# Antibody Fv variants against a Bacillales DUF1722 domain-containing protein

Target, the DUF1722 domain-containing protein (possibly a single domain of it): MDQKKTEILWREEKYNVMFHSQNYYNKIRQTMKNKAAYEEISALIEQALNLTPTEGSMRNACQHMWGYFKKVATEEEKKQYEQLIQTSSFSELLTFLRQLAEKYGVTYLLESRVLER

Starting Fv, with heavy (HC) and light (LC) chains each numbered sequentially: VH: EVQLVQSGAEVKKPGASVKVSCKASGYEFYGDMIHWVRQAPGQGLEWIGGIRVHRGRTKYRQKFQGRVTMTADTSTSTVYMELSSLRSEDTAVYYCARDPFDSYDPYSPWKLDVWGQGTLVTVSS VL: DVQVTQSPSSLSASVGDRVTITCRSSQSAYYLGGRNFLSWYLHKPGKAPQLLIYEASNRASGVPDRFSGSGSGTDFTLTISSLQPEDFATYYCMQSSPTTATFGQGTKVEIK

All structures and effects on binding are computed, not measured, and may be mistaken.

## Trial 1: LC p.Tyr31Val

LC Tyr31, in CDR-L1, lies against target Lys103, Tyr104 and Gly105. With valine, predicted binding is essentially unchanged, and the starting design is kept. Val31 has no stable partner, and LC Thr99 loses touch with target Glu102, which suggests that these contacts contribute little.

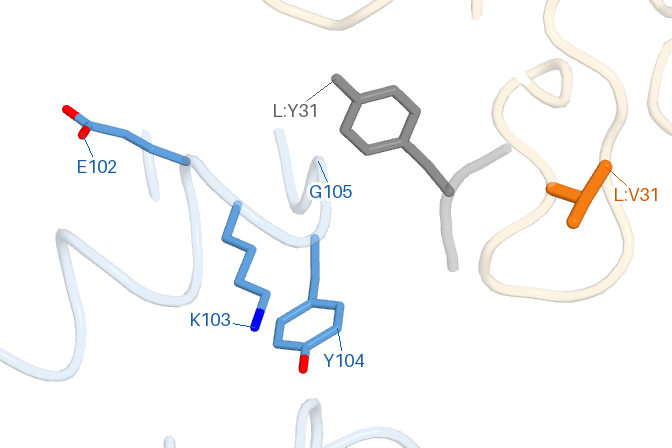
LC p.Tyr31Val beside target Glu102 to Gly105, with the old side chain gray, the new one orange and target residues blue. The close-ups each come from a single predicted structure, whose polar contacts are dashed; the text counts only contacts that most of the models share.

## Trial 2: LC p.Pro98Glu

LC Pro98, in CDR-L3, rests on target Gly105 and Leu110. The mutation brings a large predicted loss and is dropped. The variant cannot be placed reliably on the target, so its contacts are unknown. A charged side chain may be costly beside the nonpolar leucine, or the loop may need proline's rigidity.

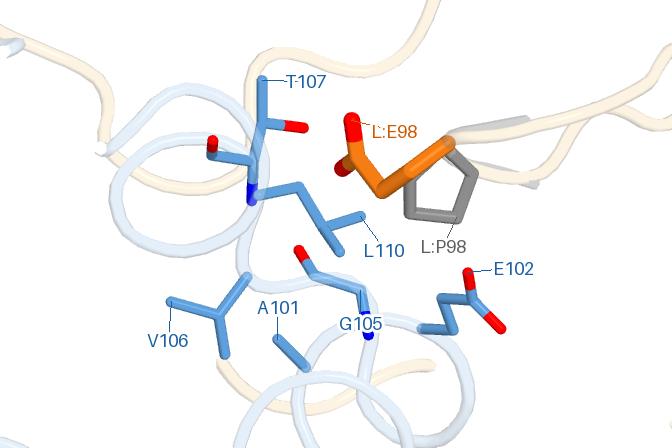
LC p.Pro98Glu, overlaid on the earlier design's pose, with target Glu102, Gly105 and Leu110.

## Trial 3: HC p.Phe101Tyr

In CDR-H3, HC Phe101 sits against Ile8 and Arg11 of the target's N-terminal helix. The variant is predicted to bind better and becomes the best design so far. Tyr101 keeps both contacts and adds a hydrogen bond to Arg11. Tyrosine probably suits this mixed surface because its ring covers nonpolar atoms while its hydroxyl can engage polar neighbours.

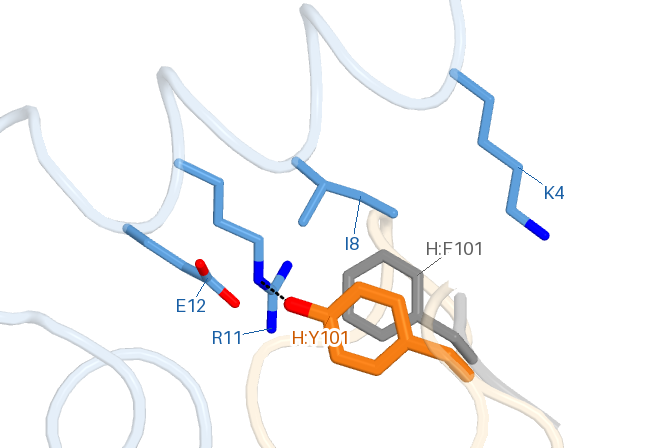
HC p.Phe101Tyr with target Lys4, Ile8, Arg11 and Glu12.

## Trial 4: HC p.Arg57Asn + HC p.Tyr101Asn + LC p.Thr99His

HC Arg57, in CDR-H2, forms a salt bridge with target Glu116 and a hydrogen bond to the backbone of target Leu110. HC Tyr101 engages target Ile8 and Arg11, and LC Thr99 touches target Glu102. Predicted binding is reduced, so none of these mutations is kept.

Asn57 has no lasting contact, Asn101 retains only the hydrogen bond to Arg11, and His99 still touches Glu102. Backbone hydrogen bonds from HC Tyr30 to target Lys4 and from HC Asp105 to target Arg11 also disappear. The missing salt bridge and ring are both plausible causes, but their effects cannot be separated.

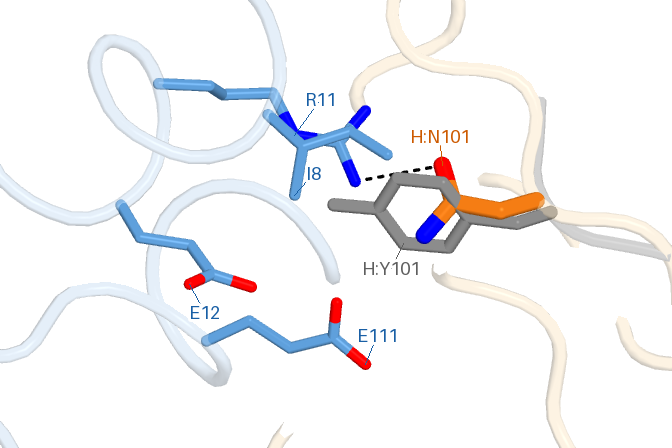
HC p.Tyr101Asn with target Ile8, Arg11, Glu12 and Glu111.

## Trial 5: HC p.Arg57Lys + LC p.Tyr30Leu

HC Arg57 holds target Glu116 and the Leu110 backbone, whereas LC Tyr30 has no consistent target contact. The pair gives a predicted gain and is carried forward. Lys57 preserves the salt bridge and hydrogen bond, Leu30 stays out of contact, and HC Glu28 now touches target Met1. These small differences do not clearly explain the gain or show which mutation produces it.

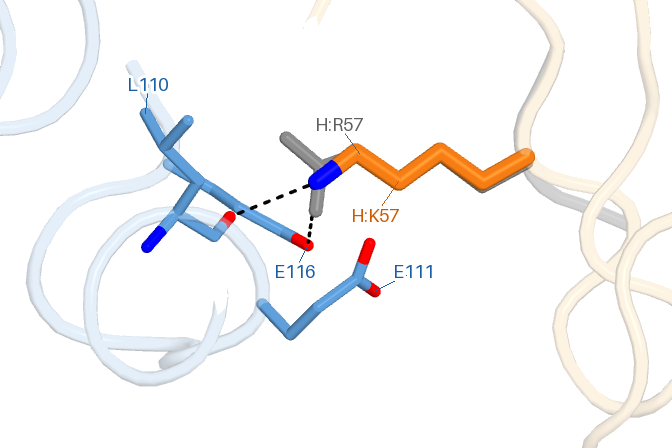
HC p.Arg57Lys with target Leu110, Glu111 and Glu116.

## Trial 6: HC p.Ser103Gly + HC p.Asp105Ser + LC p.Leu32Pro

In CDR-H3, HC Ser103 grazes target Glu7 and Arg11, and HC Asp105 makes a backbone hydrogen bond to Arg11. LC Leu32, in CDR-L1, nestles against target Val72 and Tyr104, pairing backbones with the latter. The variant ranks about level with the best design so far and is not adopted.

Gly103 and Ser105 both bond to Arg11 through their backbones. Pro32 keeps the packing but loses the backbone bond, consistent with proline's lack of an amide hydrogen. Contacts around HC Pro106 and Tyr107 also shift, so gains and losses may cancel.

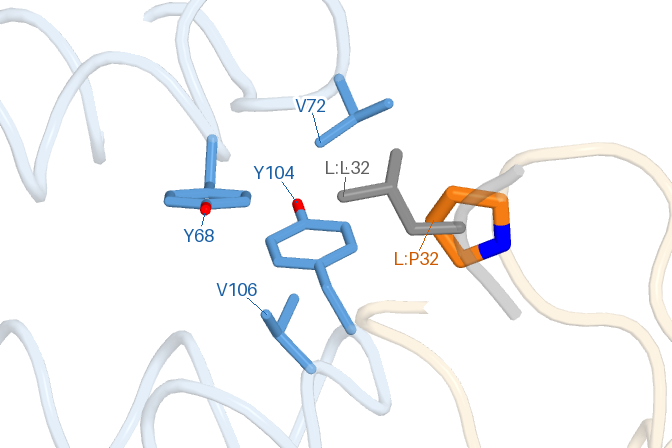
LC p.Leu32Pro with target Tyr68, Val72, Tyr104 and Val106.

## Trial 7: LC p.Leu32Met

LC Leu32, against target Val72 and Tyr104, now changes alone. Predicted binding is about the same, and leucine stays. Met32 keeps the existing contacts and also reaches target Val106. This nonpolar patch seems to be served equally well by either side chain.

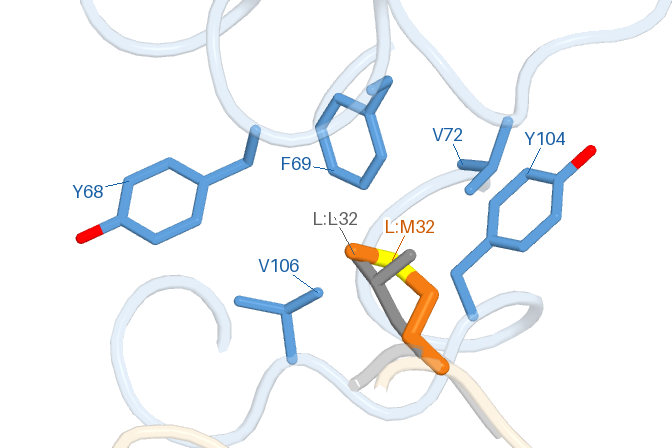
LC p.Leu32Met with target Val72, Tyr104 and Val106.

## Trial 8: HC p.Tyr30Ala

HC Tyr30, in CDR-H1, covers target Lys5 and Ile8 and makes a backbone hydrogen bond to target Lys4. The mutation is predicted to weaken binding and is discarded. Ala30 only brushes Lys4 and Ile8, and HC Glu28 ends up near the similarly charged target Asp2. Losing the ring's packing on the helix probably outweighs a new salt bridge between HC Lys57 and target Glu111.

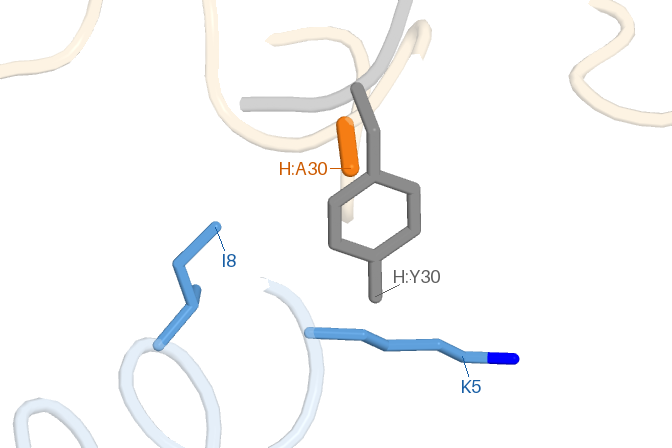
HC p.Tyr30Ala with target Lys5 and Ile8.

## Trial 9: HC p.Tyr107Pro

HC Tyr107, in CDR-H3, leans on target Val106 and bonds through its backbone to target Thr107. The variant ranks worse, so tyrosine remains. Pro107 touches target Thr107 and Tyr108, but neighbouring HC Pro106 loses its backbone pairing with both, and HC Asp105 loses its bond to target Arg11. A second consecutive proline likely forces the loop out of the shape these bonds need.

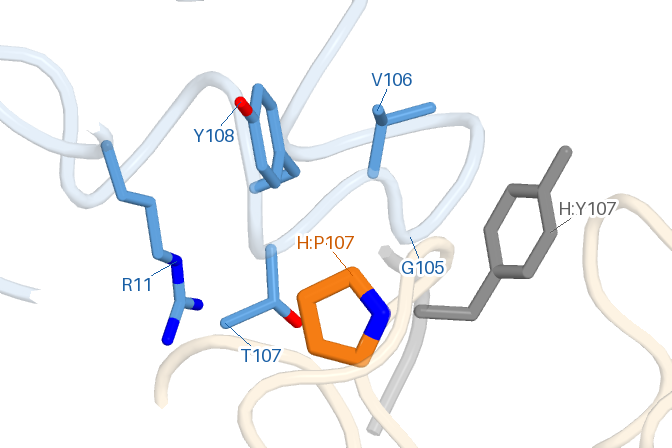
HC p.Tyr107Pro with target Arg11 and Gly105 to Tyr108.

## Trial 10: HC p.Asp102Glu + LC p.Pro98Arg

HC Asp102, in CDR-H3, makes a backbone hydrogen bond to target Arg11, and LC Pro98 rests on target Gly105 and Leu110. Predicted binding is greatly reduced, and both mutations are dropped. HC Glu102 keeps its bond, but LC Arg98 hardly meets either of proline's partners. The LC mutation is the likelier cause, since replacing this proline alone gives a large predicted loss in trial 2.

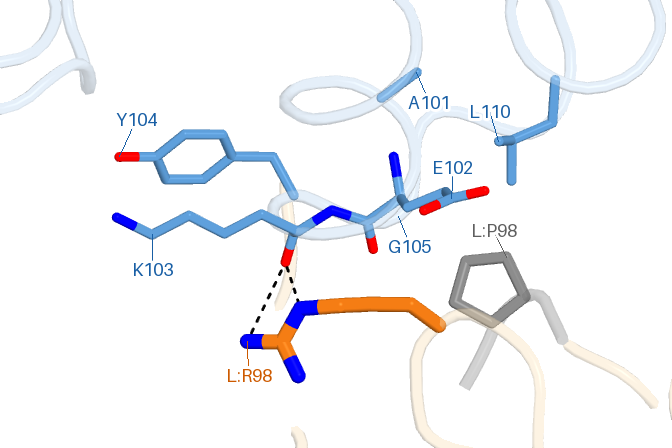
LC p.Pro98Arg with target Ala101 to Gly105 and Leu110.

## Trial 11: HC p.Ser103Val + HC p.Pro109Ser

HC Ser103 only skims target Glu7 and Arg11, and HC Pro109, further along CDR-H3, has no regular target partner. Predicted binding is improved, making this the best design so far.

Val103 fits against target Glu7, Ile8 and Arg11 and adds a backbone hydrogen bond to Arg11, while Ser109 remains out of contact. Among other shifts, HC Tyr101 gains a hydrogen bond to target Glu12. Valine's branched, nonpolar side chain may fill space along the helix, though removing the proline could also help the loop settle.

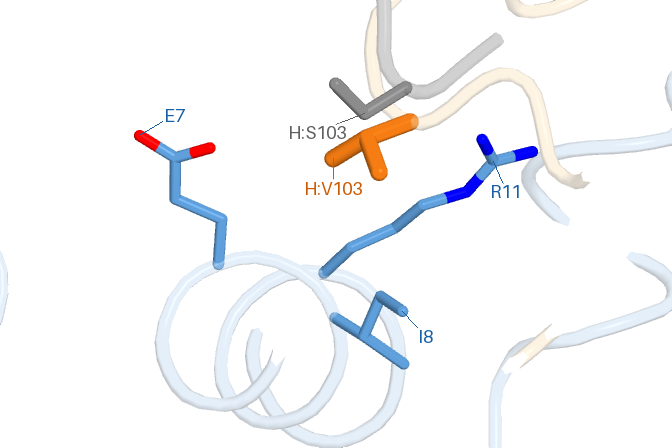
HC p.Ser103Val with target Glu7, Ile8 and Arg11.

## Trial 12: HC p.Glu28Asp + HC p.Asp102Gln + LC p.Phe37Arg

HC Glu28, in CDR-H1, touches target Met1, and the HC Asp102 backbone bonds to target Arg11. LC Phe37, in CDR-L1, scarcely reaches target Gly105. The combination is predicted to strengthen binding, and all three mutations are kept.

Asp28 just grazes target Lys4, and Gln102 preserves the backbone bond. Arg37 lies against Gly105 and forms hydrogen bonds to its backbone and to target Thr107. A long hydrogen-bond donor reaching this target loop is a likely explanation, although no variant tests it alone.

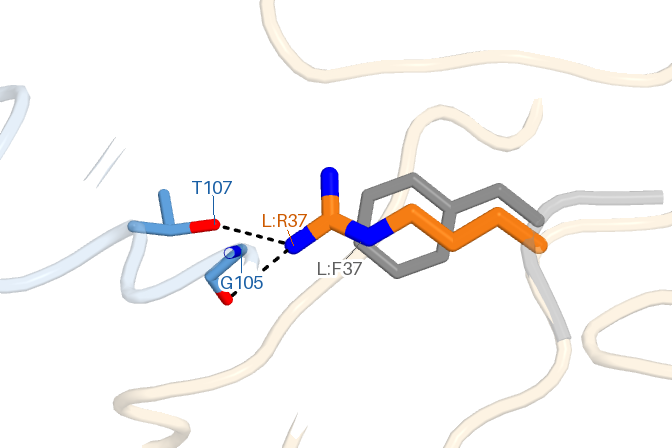
LC p.Phe37Arg with target Gly105 and Thr107.

## Trial 13: LC p.Leu32Met

In the updated design, LC Leu32 still contacts target Val72 and Tyr104. Methionine leaves predicted binding essentially unchanged and is not carried forward. It keeps leucine's interactions and extends to target Phe69 and Val106. As in trial 7, wider contact brings no evident benefit, perhaps because ordering a more flexible side chain has a cost.

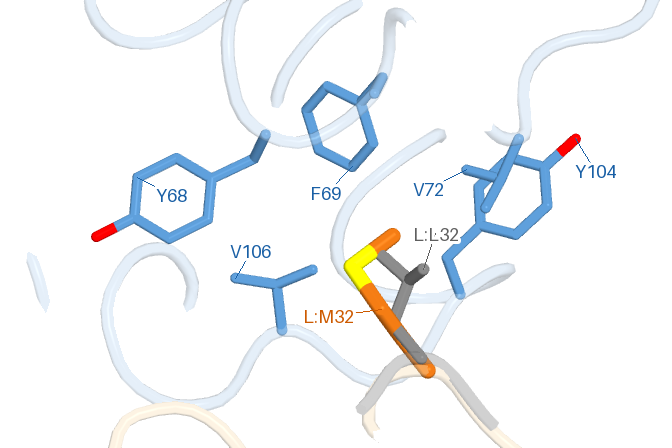
LC p.Leu32Met with target Phe69, Val72, Tyr104 and Val106.

## Trial 14: HC p.Gly31Ile + HC p.Lys57Glu

HC Gly31, in CDR-H1, makes marginal contact with target Ile8. HC Lys57 forms a salt bridge with target Glu116 but also lies near the positive target Arg98. The result is a predicted loss, and the best design so far stands.

Ile31 presses on target Lys4 and Ile8, while HC Tyr30 and His54 lose their contact with Ile8. Glu57 pairs with target Arg98 in place of Glu116. Isoleucine may crowd out its neighbours, the new salt bridge may be a poor substitute, or both.

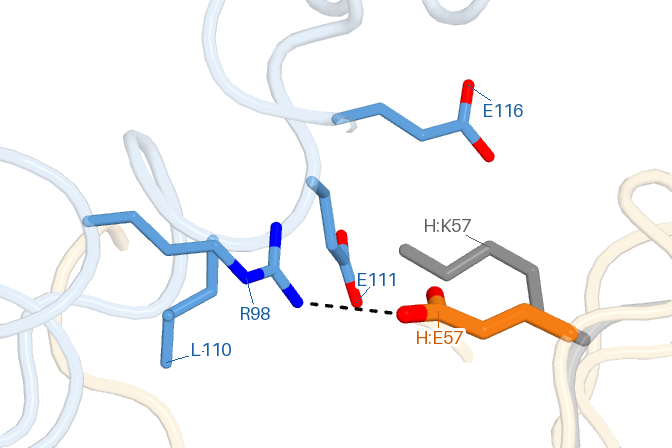
HC p.Lys57Glu with target Arg98, Leu110, Glu111 and Glu116.

## The resulting design

The best design overall comes from trial 12 and is predicted to bind far better than the start, with a confidently modelled interface. It carries HC p.Glu28Asp + p.Arg57Lys + p.Phe101Tyr + p.Asp102Gln + p.Ser103Val + p.Pro109Ser, together with LC p.Tyr30Leu + p.Phe37Arg.

Final sequence: VH: EVQLVQSGAEVKKPGASVKVSCKASGYDFYGDMIHWVRQAPGQGLEWIGGIRVHRGKTKYRQKFQGRVTMTADTSTSTVYMELSSLRSEDTAVYYCARDPYQVYDPYSSWKLDVWGQGTLVTVSS VL: DVQVTQSPSSLSASVGDRVTITCRSSQSALYLGGRNRLSWYLHKPGKAPQLLIYEASNRASGVPDRFSGSGSGTDFTLTISSLQPEDFATYYCMQSSPTTATFGQGTKVEIK

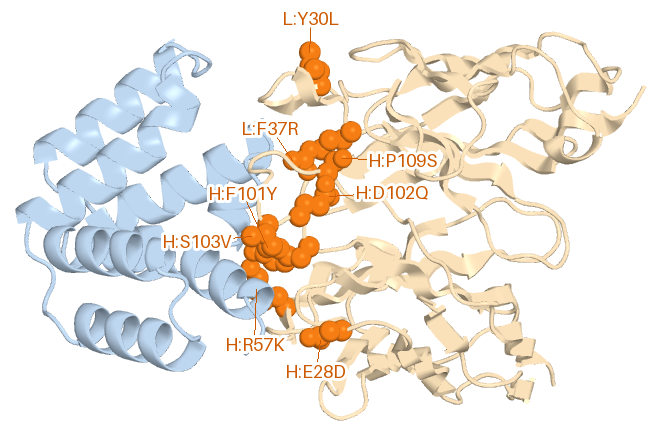
The whole final complex, with the target pale blue, the binder pale orange and side chains that differ from the start as orange spheres.

## What this target wants from a binder

Along the target's N-terminal helix, the predictions favor aromatic side chains at HC 30 and HC 101, with tyrosine preferred over phenylalanine at the latter. Valine at HC 103 and a positive charge at HC 57, facing target Glu116, also appear favorable, though both rest on combined mutations. HC Arg52 and Arg55, never varied, pair with the target's Glu111 and with its Glu12 and Glu116, respectively.

Around target Gly105 to Leu110, the predictions favor proline at LC 98, a CDR-H3 shape that preserves the backbone pairing of HC Pro106, and probably a long donor such as arginine at LC 37. LC 31 tolerates valine, and LC 32 accepts leucine or methionine.

They most strongly disfavor charged replacements for LC Pro98, followed by alanine at HC 30 and proline at HC 107. With less certainty, they also argue against asparagine at HC 101, bulk at HC 31, and a neutral or acidic residue at HC 57.